Student: The target is a VWFA domain-containing protein from Mytilus, possibly just one domain of it: MVALPTRVCVQAATQIITVKQNDKPADIGFLLDESGSVGNHDFKSNLAFVTNFVDVFDIGDTTAKISLYAFHQEMGNGFYFNCCIDKESVKSSINKINYTSGGEDFEKALAFAKNNMFQKSNGMRDFSVKILLFFTDGRSSVQDGGKLLHQLGFIVYAVGVGNGVDIEQL

The starting design is a 66-residue minibinder: MKFLKEYAKFFKSDEEYEEHLKKIKEKIKKGEPIFWVYHVNTGEKLPFDIDSIGAFALNIKKLLQQ

Here is the predicted structure of the unmutated complex.
Amino acid sequence: MVALPTRVCVQAATQIITVKQNDKPADIGFLLDESGSVGNHDFKSNLAFVTNFVDVFDIGDTTAKISLYAFHQEMGNGFYFNCCIDKESVKSSINKINYTSGGEDFEKALAFAKNNMFQKSNGMRDFSVKILLFFTDGRSSVQDGGKLLHQLGFIVYAVGVGNGVDIEQL
Amino acid sequence: MKFLKEYAKFFKSDEEYEEHLKKIKEKIKKGEPIFWVYHVNTGEKLPFDIDSIGAFALNIKKLLQQ
């Protein structure tokens, strides 16, 4: 008579599920400046940043979701939170993003994040932690808009890229 | 070198922070891209190379732990 194996399997599965559900779900948005001042090389570097950042997270319906949009004077190519079910599909969608030079409109990009990317109809979850990374060299505009989103409960970072430009700040 | 307030938990010691900055300065000299991450609510910033973005992301992920 052997009854113990069934009980051990159920307890092991329960423990695994409980451990995997300790992290709060997160909706992580990325806004990438693709203006002419950024250039193709730095834009590609910013996409590599996003890929390496995303690699840390578990992607799925109960864990992290990803949205990314490039922008110039208008919103460029991108995808919403409902795009992608796993890390591989997120990375594939990132690889499809092409640099489109142009002007820049930071206020329009931040409004798009608030009003379009972080919308339930586009896959945002009400109870998730909201995280926004904003890639640009225009810090003062991002700081003002980012503080407003932070007051609404967003975790907000701005990211700039450059080769040796800021060595004096080290 | 002193810790930045927002990043104090990112580094265990001043030595660890100084080693990070040394690596960053060497990569700048090689022309490799460096990312300046700016905390919007504090105004502080910290440099990362492409290889250290995962460590930054792990620190952000800790904010999701209950």
């Amino acid at each position: 008579m052997v009854a113990l194996p069934t009980r051990v399997c159920v307890q092991a599965a329960t423990q695994i599920i409980t451990v995997k559900q300790n992290d709060k779900p997160a909706d992580i948005g990325f806004l990438l400046d693709e203006s002419g001042s950024v250039g193709n090389h730095d834009f590609k570097s910013n996409l590599a940043f996003v890929t390496n950042f995303v690699d840390v997270f578990d992607i799925g319906d109960t864990t992290a979701k990803i949205s990314l949009y490039a922008f110039h004077q208008e919103m460029g190519n991108g995808f919403y939170f409902n795009c992608c079910i796993d890390k591989e599909s997120v990375k594939s969608s990132i690889n499809k993003i092409n640099y489109t030079s142009g002007g820049e409109d930071f206020e329009k990009a931040l409004a798009f994040a608030k009003n379009n990317m972080f919308q339930k109809s586009n896959g945002m979850r009400d109870f998730s932690v909201k995280i926004l990374l904003f890639f640009t060299d225009g810090r003062s505009s991002v700081q003002d808009g980012g503080k407003l989103l932070h007051q609404l409960g967003f975790i907000v970072y701005a990211v700039g890229v450059g080769n040796g430009v800021d060595i004096e700040q080290l | 070198m002193k810790f930045l307030k927002e990043y104090a938990k990112f580094f265990k010691s001043d030595e660890e922070y100084e080693e990070h900055l040394k690596k960053i300065k060497e990569k700048i000299k090689k022309g490799e891209p460096i990312f300046w991450v700016y905390h919007v609510n504090t105004g502080e910033k910290l440099p990362f190379d492409i290889d250290s973005i995962g460590a930054f992301a792990l620190n952000i992920k800790k904010l999701l732990q209950q």

Where does it sit?

Tutor: The binder's first strand pairs with the target strand running through Ala158 and Gly160. Its third helix lies against a mostly hydrophobic patch that includes the target's Phe49, Phe53, Val56 and Phe57. Every structure and outcome here comes from prediction rather than measurement, so real binding may differ.

Student: Each variant edits the binder and is compared with the incumbent, the best design so far. What happens with Lys45Asn/Phe56Ala?

Tutor: The binder's Lys45 hydrogen-bonds to target Gln169, and its Phe56 rests against target Phe49, Phe53 and Tyr157. This variant scores far below the starting design. Asn45 finds no lasting contact, Ala56 only grazes the two phenylalanines, and the binder shifts. Removing a ring from an aromatic cluster probably leaves a gap, though the lost hydrogen bond may also matter.

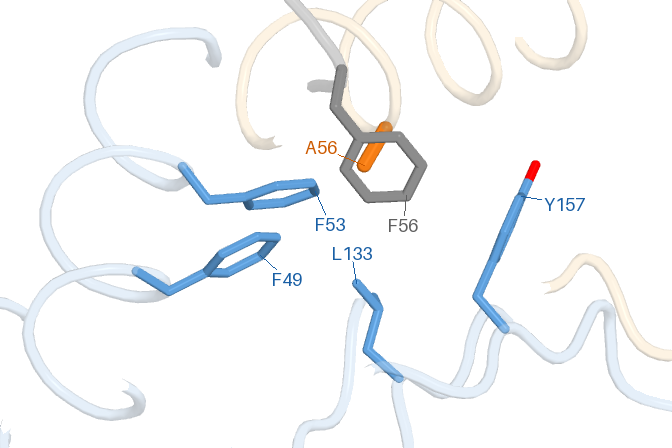
Phe56Ala, with the old side chain gray, the new one orange, and target Phe49, Phe53, Leu133 and Tyr157 blue. Only one of the repeated predictions is pictured each time, with dashes for its possible hydrogen bonds; the text follows the consensus of the predictions, so the two can differ.

Student: And Phe35Tyr/Tyr38Phe, on the binder's first strand?

Tutor: Phe35 nestles among target Ser45, Phe49, Val159 and Val161, while Tyr38 touches target Gln143 and Ala158. The pair scores far below the incumbent. Tyr35 adds hydrogen bonds to target Ser45 and Asn46, but Phe38 loses Gln143, and the binder's Val37 leaves target Phe49. The longer side chain at 35 may fit awkwardly, or the hydroxyl at 38 may be missed.

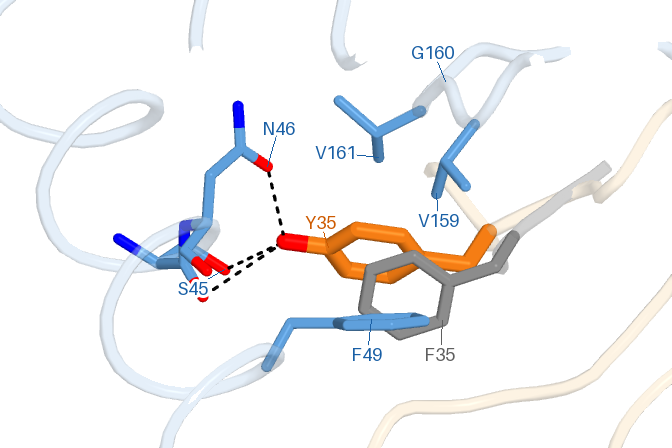
Phe35Tyr beside target Ser45, Asn46, Phe49, Val159 and Val161.

Student: What about Ile28Met/Phe35Leu?

Tutor: Ile28, in the binder's second helix, leans on target Ile167, and Phe35 fills the pocket just described. The result scores far below the incumbent, with no reliable binding arrangement predicted. Branched leucine may be a poor substitute for a flat ring, but there are no contacts to check that against.

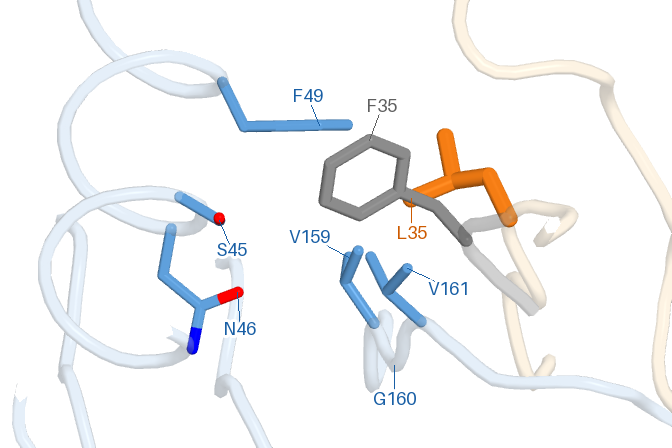
Phe35Leu with target Ser45, Phe49, Val159 and Val161.

Student: How does Ile50Leu/Ala55Leu fare, in the binder's third helix?

Tutor: Ile50 touches target Ala48 and Asn52, with a backbone hydrogen bond to the latter, while Ala55 has no regular partner. This one scores above the starting design and becomes the incumbent, carrying both edits forward. Leu50 keeps Ala48 and the hydrogen bond, Leu55 stays off the target, and the binder's Lys25 now reaches target Ile167. Leucine suits helices, but the contacts don't clearly explain the gain.

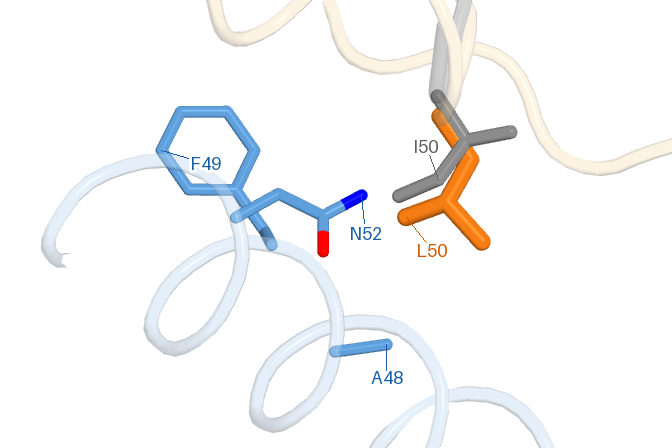
Ile50Leu near target Ala48, Phe49 and Asn52.

Student: What does Ile28Glu/Pro33Glu/Tyr38Glu do?

Tutor: In the incumbent, Ile28 brushes target Asn163, and the loop residue Pro33 skims target Ser45, Val161 and Gly162. Tyr38 lies on target Ala158 and pairs with its backbone. The variant scores above the incumbent and replaces it, so all three glutamates stay.

Glu33 hydrogen-bonds to target His41 and Ser45, despite the like charge of target Asp42 nearby. Glu38 keeps the backbone pairing and hydrogen-bonds to target Gln143, while Glu28 hardly touches anything. The binder's Val40 also gains a backbone bond to target Val156. Matching polar partners around the strand plausibly helps, though no single edit can take the credit.

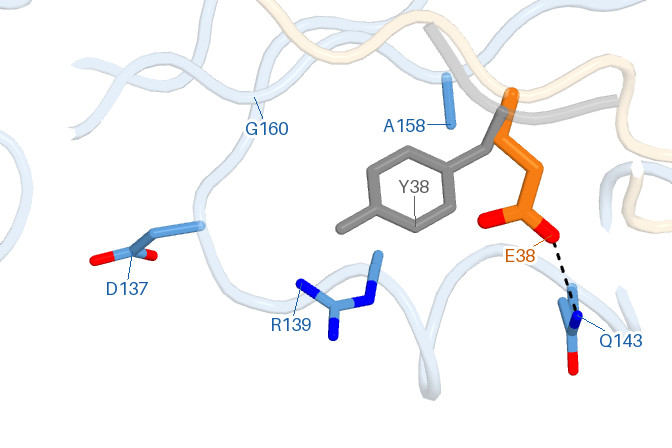
Tyr38Glu among target Asp137, Arg139, Gln143 and Ala158.

Student: And Lys23Glu/Lys62Trp?

Tutor: These lysines sit in the binder's second and third helices, and neither holds on to the target. The variant scores below the incumbent. The replacements make no lasting contact either, while the binder's Glu33 loses target Val161. Any effect seems indirect, and the contacts leave it largely unexplained.

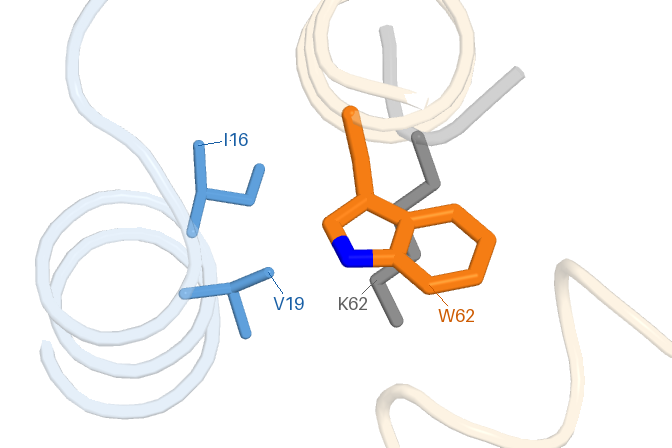
Lys62Trp with target Ile16 and Val19.

Student: What comes of His20Phe/His39Asp?

Tutor: His20, in the binder's second helix, has no target partner, and His39 on the first strand lies against target Tyr157. Together the edits score below the incumbent. Phe20 remains unengaged, and Asp39 still touches Tyr157. A small carboxylate probably suits that aromatic neighbor less than a histidine ring does, and aspartate is also a poor strand former.

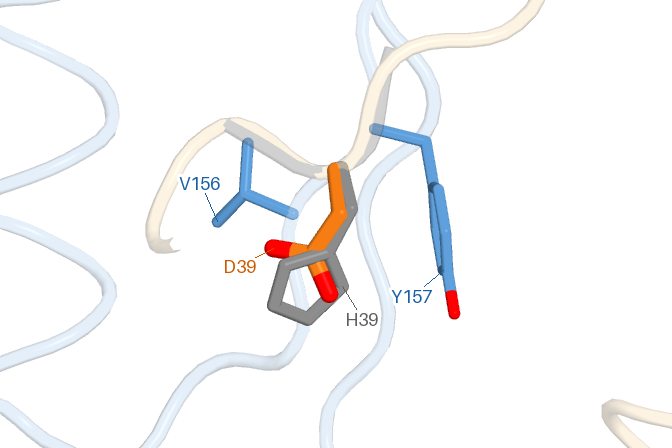
His39Asp beside target Val156 and Tyr157.

Student: Suppose that edit comes in Ile24Met/Trp36Tyr/His39Asp instead?

Tutor: Ile24 grazes target Ile167, and His39 again starts on target Tyr157. Trp36 pairs with the backbone of target Gly160 and covers target Val165, Ile167 and Leu170. This combination also scores below the incumbent. Met24 and Asp39 keep the same neighbors, while Tyr36 loses Leu170, touches target Gly162 and hydrogen-bonds to the Val165 backbone. Asp39 is common to both losses, making it a suspect.

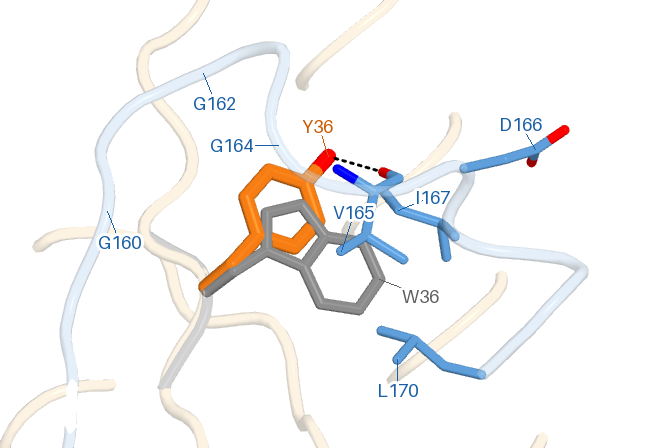
Trp36Tyr with target Gly160, Gly162, Val165, Ile167 and Leu170.

Student: What about Glu32Val/Trp36Tyr/Gly43Glu?

Tutor: Trp36 covers that same hydrophobic patch, while the binder's loop residue Glu32 and second-strand Gly43 have no steady partners. The variant scores about level with the incumbent, which stays. Val32 touches nothing consistently, Tyr36 again trades target Leu170 for a hydrogen bond to target Val165, and Glu43 forms a salt bridge with target Lys147. Tyrosine looks tolerable at 36, unless the salt bridge masks a cost.

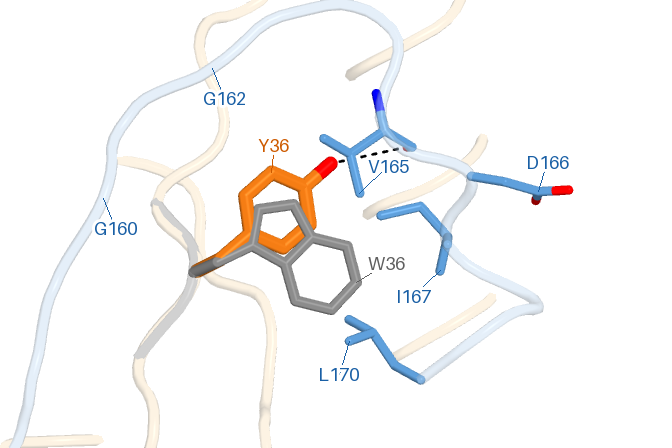
Trp36Tyr near target Gly160, Val165, Ile167 and Leu170.

Student: And Asn41Glu/Gly43Glu/Leu58Asp?

Tutor: The binder's Asn41 hydrogen-bonds to target His150, Gly43 is unengaged, and Leu58 rests on target Val56. Again the variant scores roughly even, and nothing is carried forward. Glu41 preserves the hydrogen bond and Glu43 pairs with target Lys147, but Asp58 almost lets go of Val56. Gains and losses may cancel, or these peripheral contacts may simply count for little.

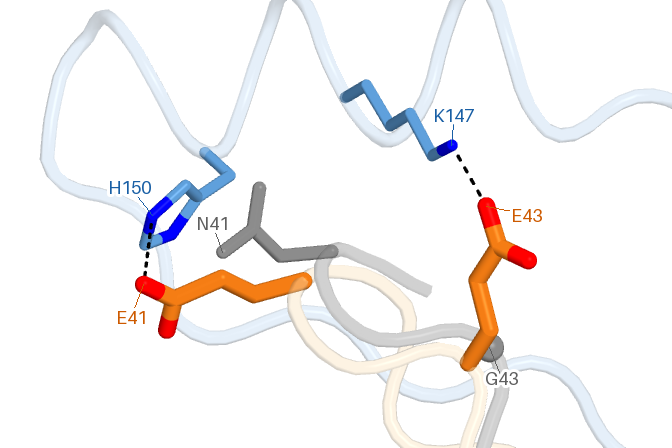
Asn41Glu and Gly43Glu with target Lys147 and His150.

Student: How does Leu46Phe/Phe56Tyr/Ala57Val do?

Tutor: Leu46, on the binder's second strand, makes no regular target contact. Phe56 sits in the aromatic cluster, and Ala57 lies against target Phe53 and Val56. It scores far below the incumbent, and the prediction settles on no trustworthy placement. All three edits add bulk, so crowding is a reasonable guess, but it can't be traced to one residue.

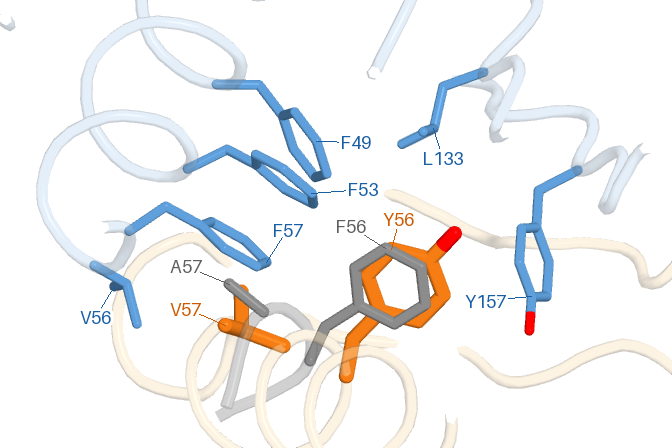
Phe56Tyr and Ala57Val facing target Phe49, Phe53, Val56 and Tyr157.

Student: What happens with Leu50Met/Phe56Arg?

Tutor: Leu50 touches target Ala48 and bonds through its backbone to target Asn52, while Phe56 meets target Phe49, Phe53 and Tyr157. The pair scores well below the incumbent, a large drop. Met50 keeps Ala48 but loses the hydrogen bond, and Arg56 engages none of the three rings. A charged, flexible side chain probably cannot fill that hydrophobic space.

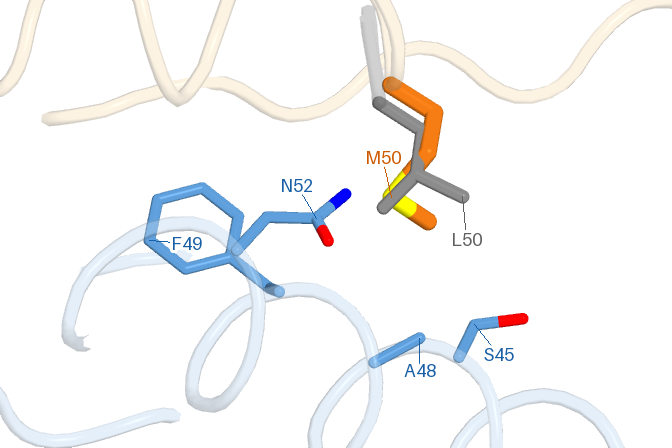
Leu50Met beside target Ser45, Ala48, Phe49 and Asn52.

Student: And Ile34Leu/Phe56Ile?

Tutor: The binder's Ile34 pairs with target Gly162 through backbone atoms, and Phe56 contacts the same three rings. This scores below the incumbent. Leu34 keeps the pairing, and Ile56 retains target Phe53 and Tyr157 but misses Phe49. The binder's Glu33 also loses target His41. The drop is milder than in the variants with alanine or arginine at 56, perhaps because isoleucine partly fills the space.

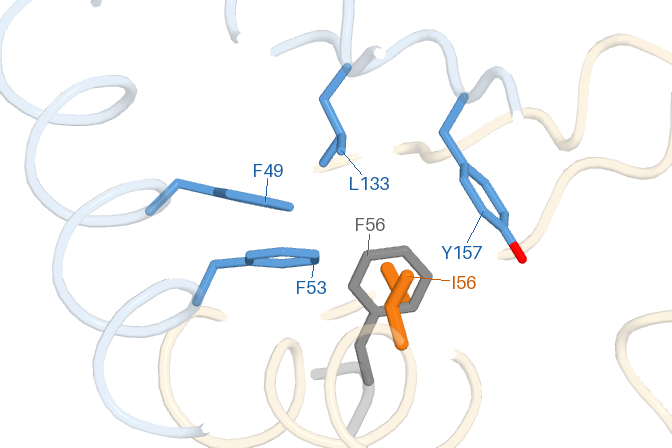
Phe56Ile with target Phe49, Phe53, Leu133 and Tyr157.

Student: What does Glu33Phe/Leu50Val/Leu58Trp give?

Tutor: Glu33 hydrogen-bonds to target His41 and Ser45, Leu50 meets target Ala48 and Asn52, and Leu58 touches target Val56. The variant scores below the incumbent. Phe33 lies against target His41, Asp42, Ser45 and Val161 without hydrogen bonds, Val50 only brushes Asn52, and Trp58 gains no new partner. The polar patch may prefer glutamate, although the other edits could contribute.

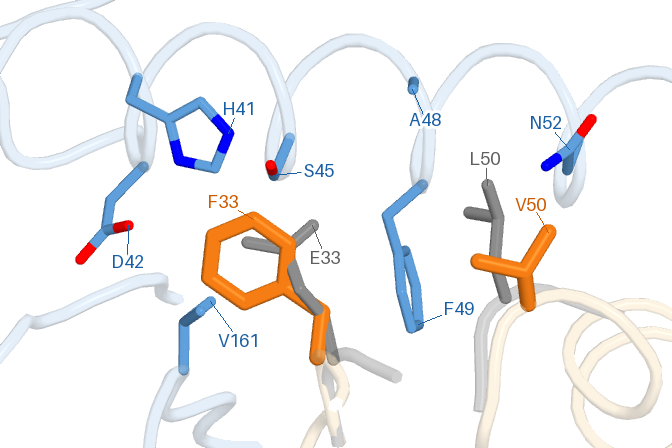
Glu33Phe and Leu50Val near target His41, Asp42, Ser45, Ala48 and Asn52.

Student: How about Glu28Gln/Leu50Ala/Gln66Phe?

Tutor: Glu28 skims target Asn163 and Ile167, Leu50 holds target Ala48 and Asn52, and the binder's terminal Gln66 grazes target Asn22 and Lys24. The variant scores on a par with the incumbent, which remains. Gln28 hydrogen-bonds to the backbone of target Val165, Phe66 settles against target Asn22, Asp23 and Lys24, and Ala50 nearly loses contact. Either the new contacts compensate or position 50 is fairly forgiving.

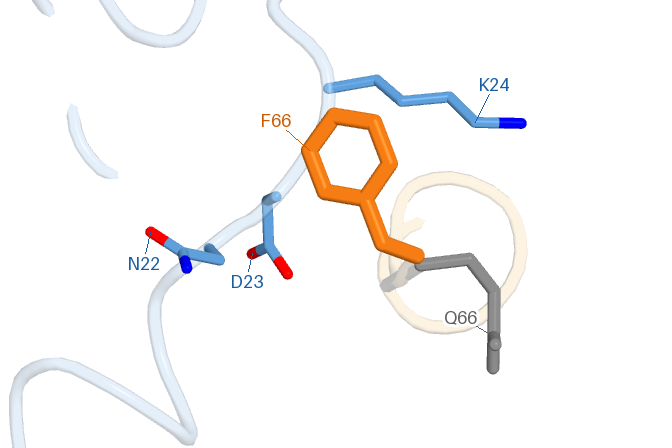
Gln66Phe beside target Asn22, Asp23 and Lys24.

Student: And Glu28Gln/Phe35Ser/Gln65Ala?

Tutor: Glu28 makes those same light contacts, Phe35 occupies its pocket, and Gln65 brushes target Gln21 and Asp23. These edits score far below the incumbent. Gln28 again bonds to target Val165, Ala65 stays marginal, and Ser35 scarcely reaches target Gly160 and Val161. Since Gln28 also appears in a level variant, the emptied pocket is the likeliest cause.

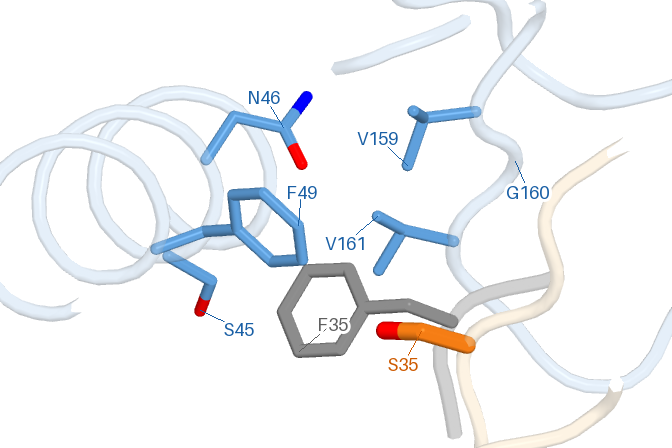
Phe35Ser with target Ser45, Phe49, Val159, Gly160 and Val161.

Student: What about Phe35His/Asn41Thr/Ile60Val?

Tutor: Phe35 sits among target Ser45, Phe49, Val159 and Val161, Asn41 hydrogen-bonds to target His150, and Ile60 touches target Phe53, Phe57 and Tyr157. The variant scores about the same as the incumbent and isn't adopted. His35 keeps all those pocket neighbors and hydrogen-bonds to target Asn46. Thr41 touches His150 without the hydrogen bond, and Val60 loses Phe57. Set beside the tyrosine, leucine and serine variants, this suggests the pocket prefers a flat ring no longer than phenylalanine's.

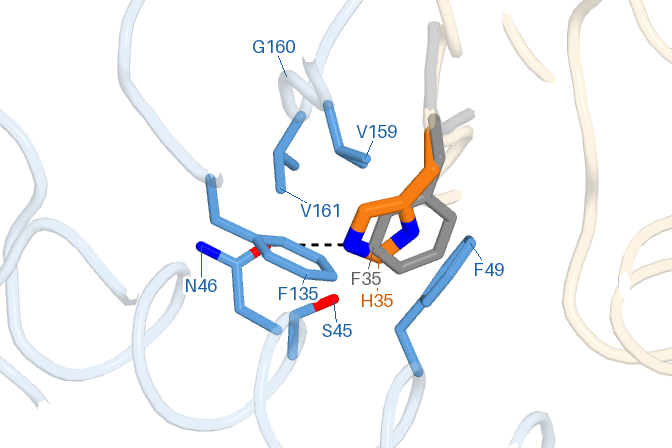
Phe35His among target Ser45, Asn46, Phe49, Val159 and Val161.

Student: Which design is best overall?

Tutor: The one carrying Ile28Glu/Pro33Glu/Tyr38Glu/Ile50Leu/Ala55Leu, which scores far above the start and has a confidently predicted interface: MKFLKEYAKFFKSDEEYEEHLKKIKEKEKKGEEIFWVEHVNTGEKLPFDLDSIGLFALNIKKLLQQ

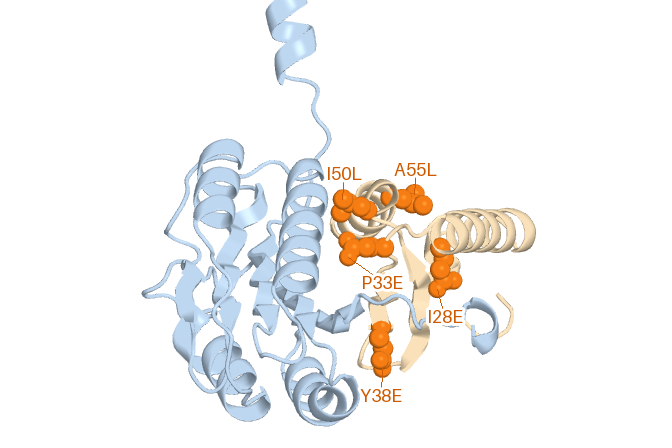
The final complex, with the target pale blue, the binder pale orange, and side chains that differ from the start as orange spheres.

Student: So what does this target want from a binder?

Tutor: The predictions favor binder residues 34 to 40 pairing with the backbone of target Gly162, Gly160, Ala158 and Val156. Along that stretch they favor phenylalanine or perhaps histidine at binder position 35, and an aromatic residue at 36 over target Val165 and Ile167. Glutamates at 33 and 38 suit target His41, Ser45 and Gln143.

On the binder's third helix, they favor Phe56 against target Phe49, Phe53 and Tyr157, with Ile53, Ala57, Ile60 and Leu64 extending the hydrophobic face. Since the edits all come in groups, these preferences remain inferences.

The predictions argue against replacing the binder's Phe56, shrinking or lengthening the ring at 35, or putting aspartate at 39. Avoid relying on extra peripheral contacts too, as variants with a salt bridge to target Lys147 or packing near target Lys24 show no predicted gain.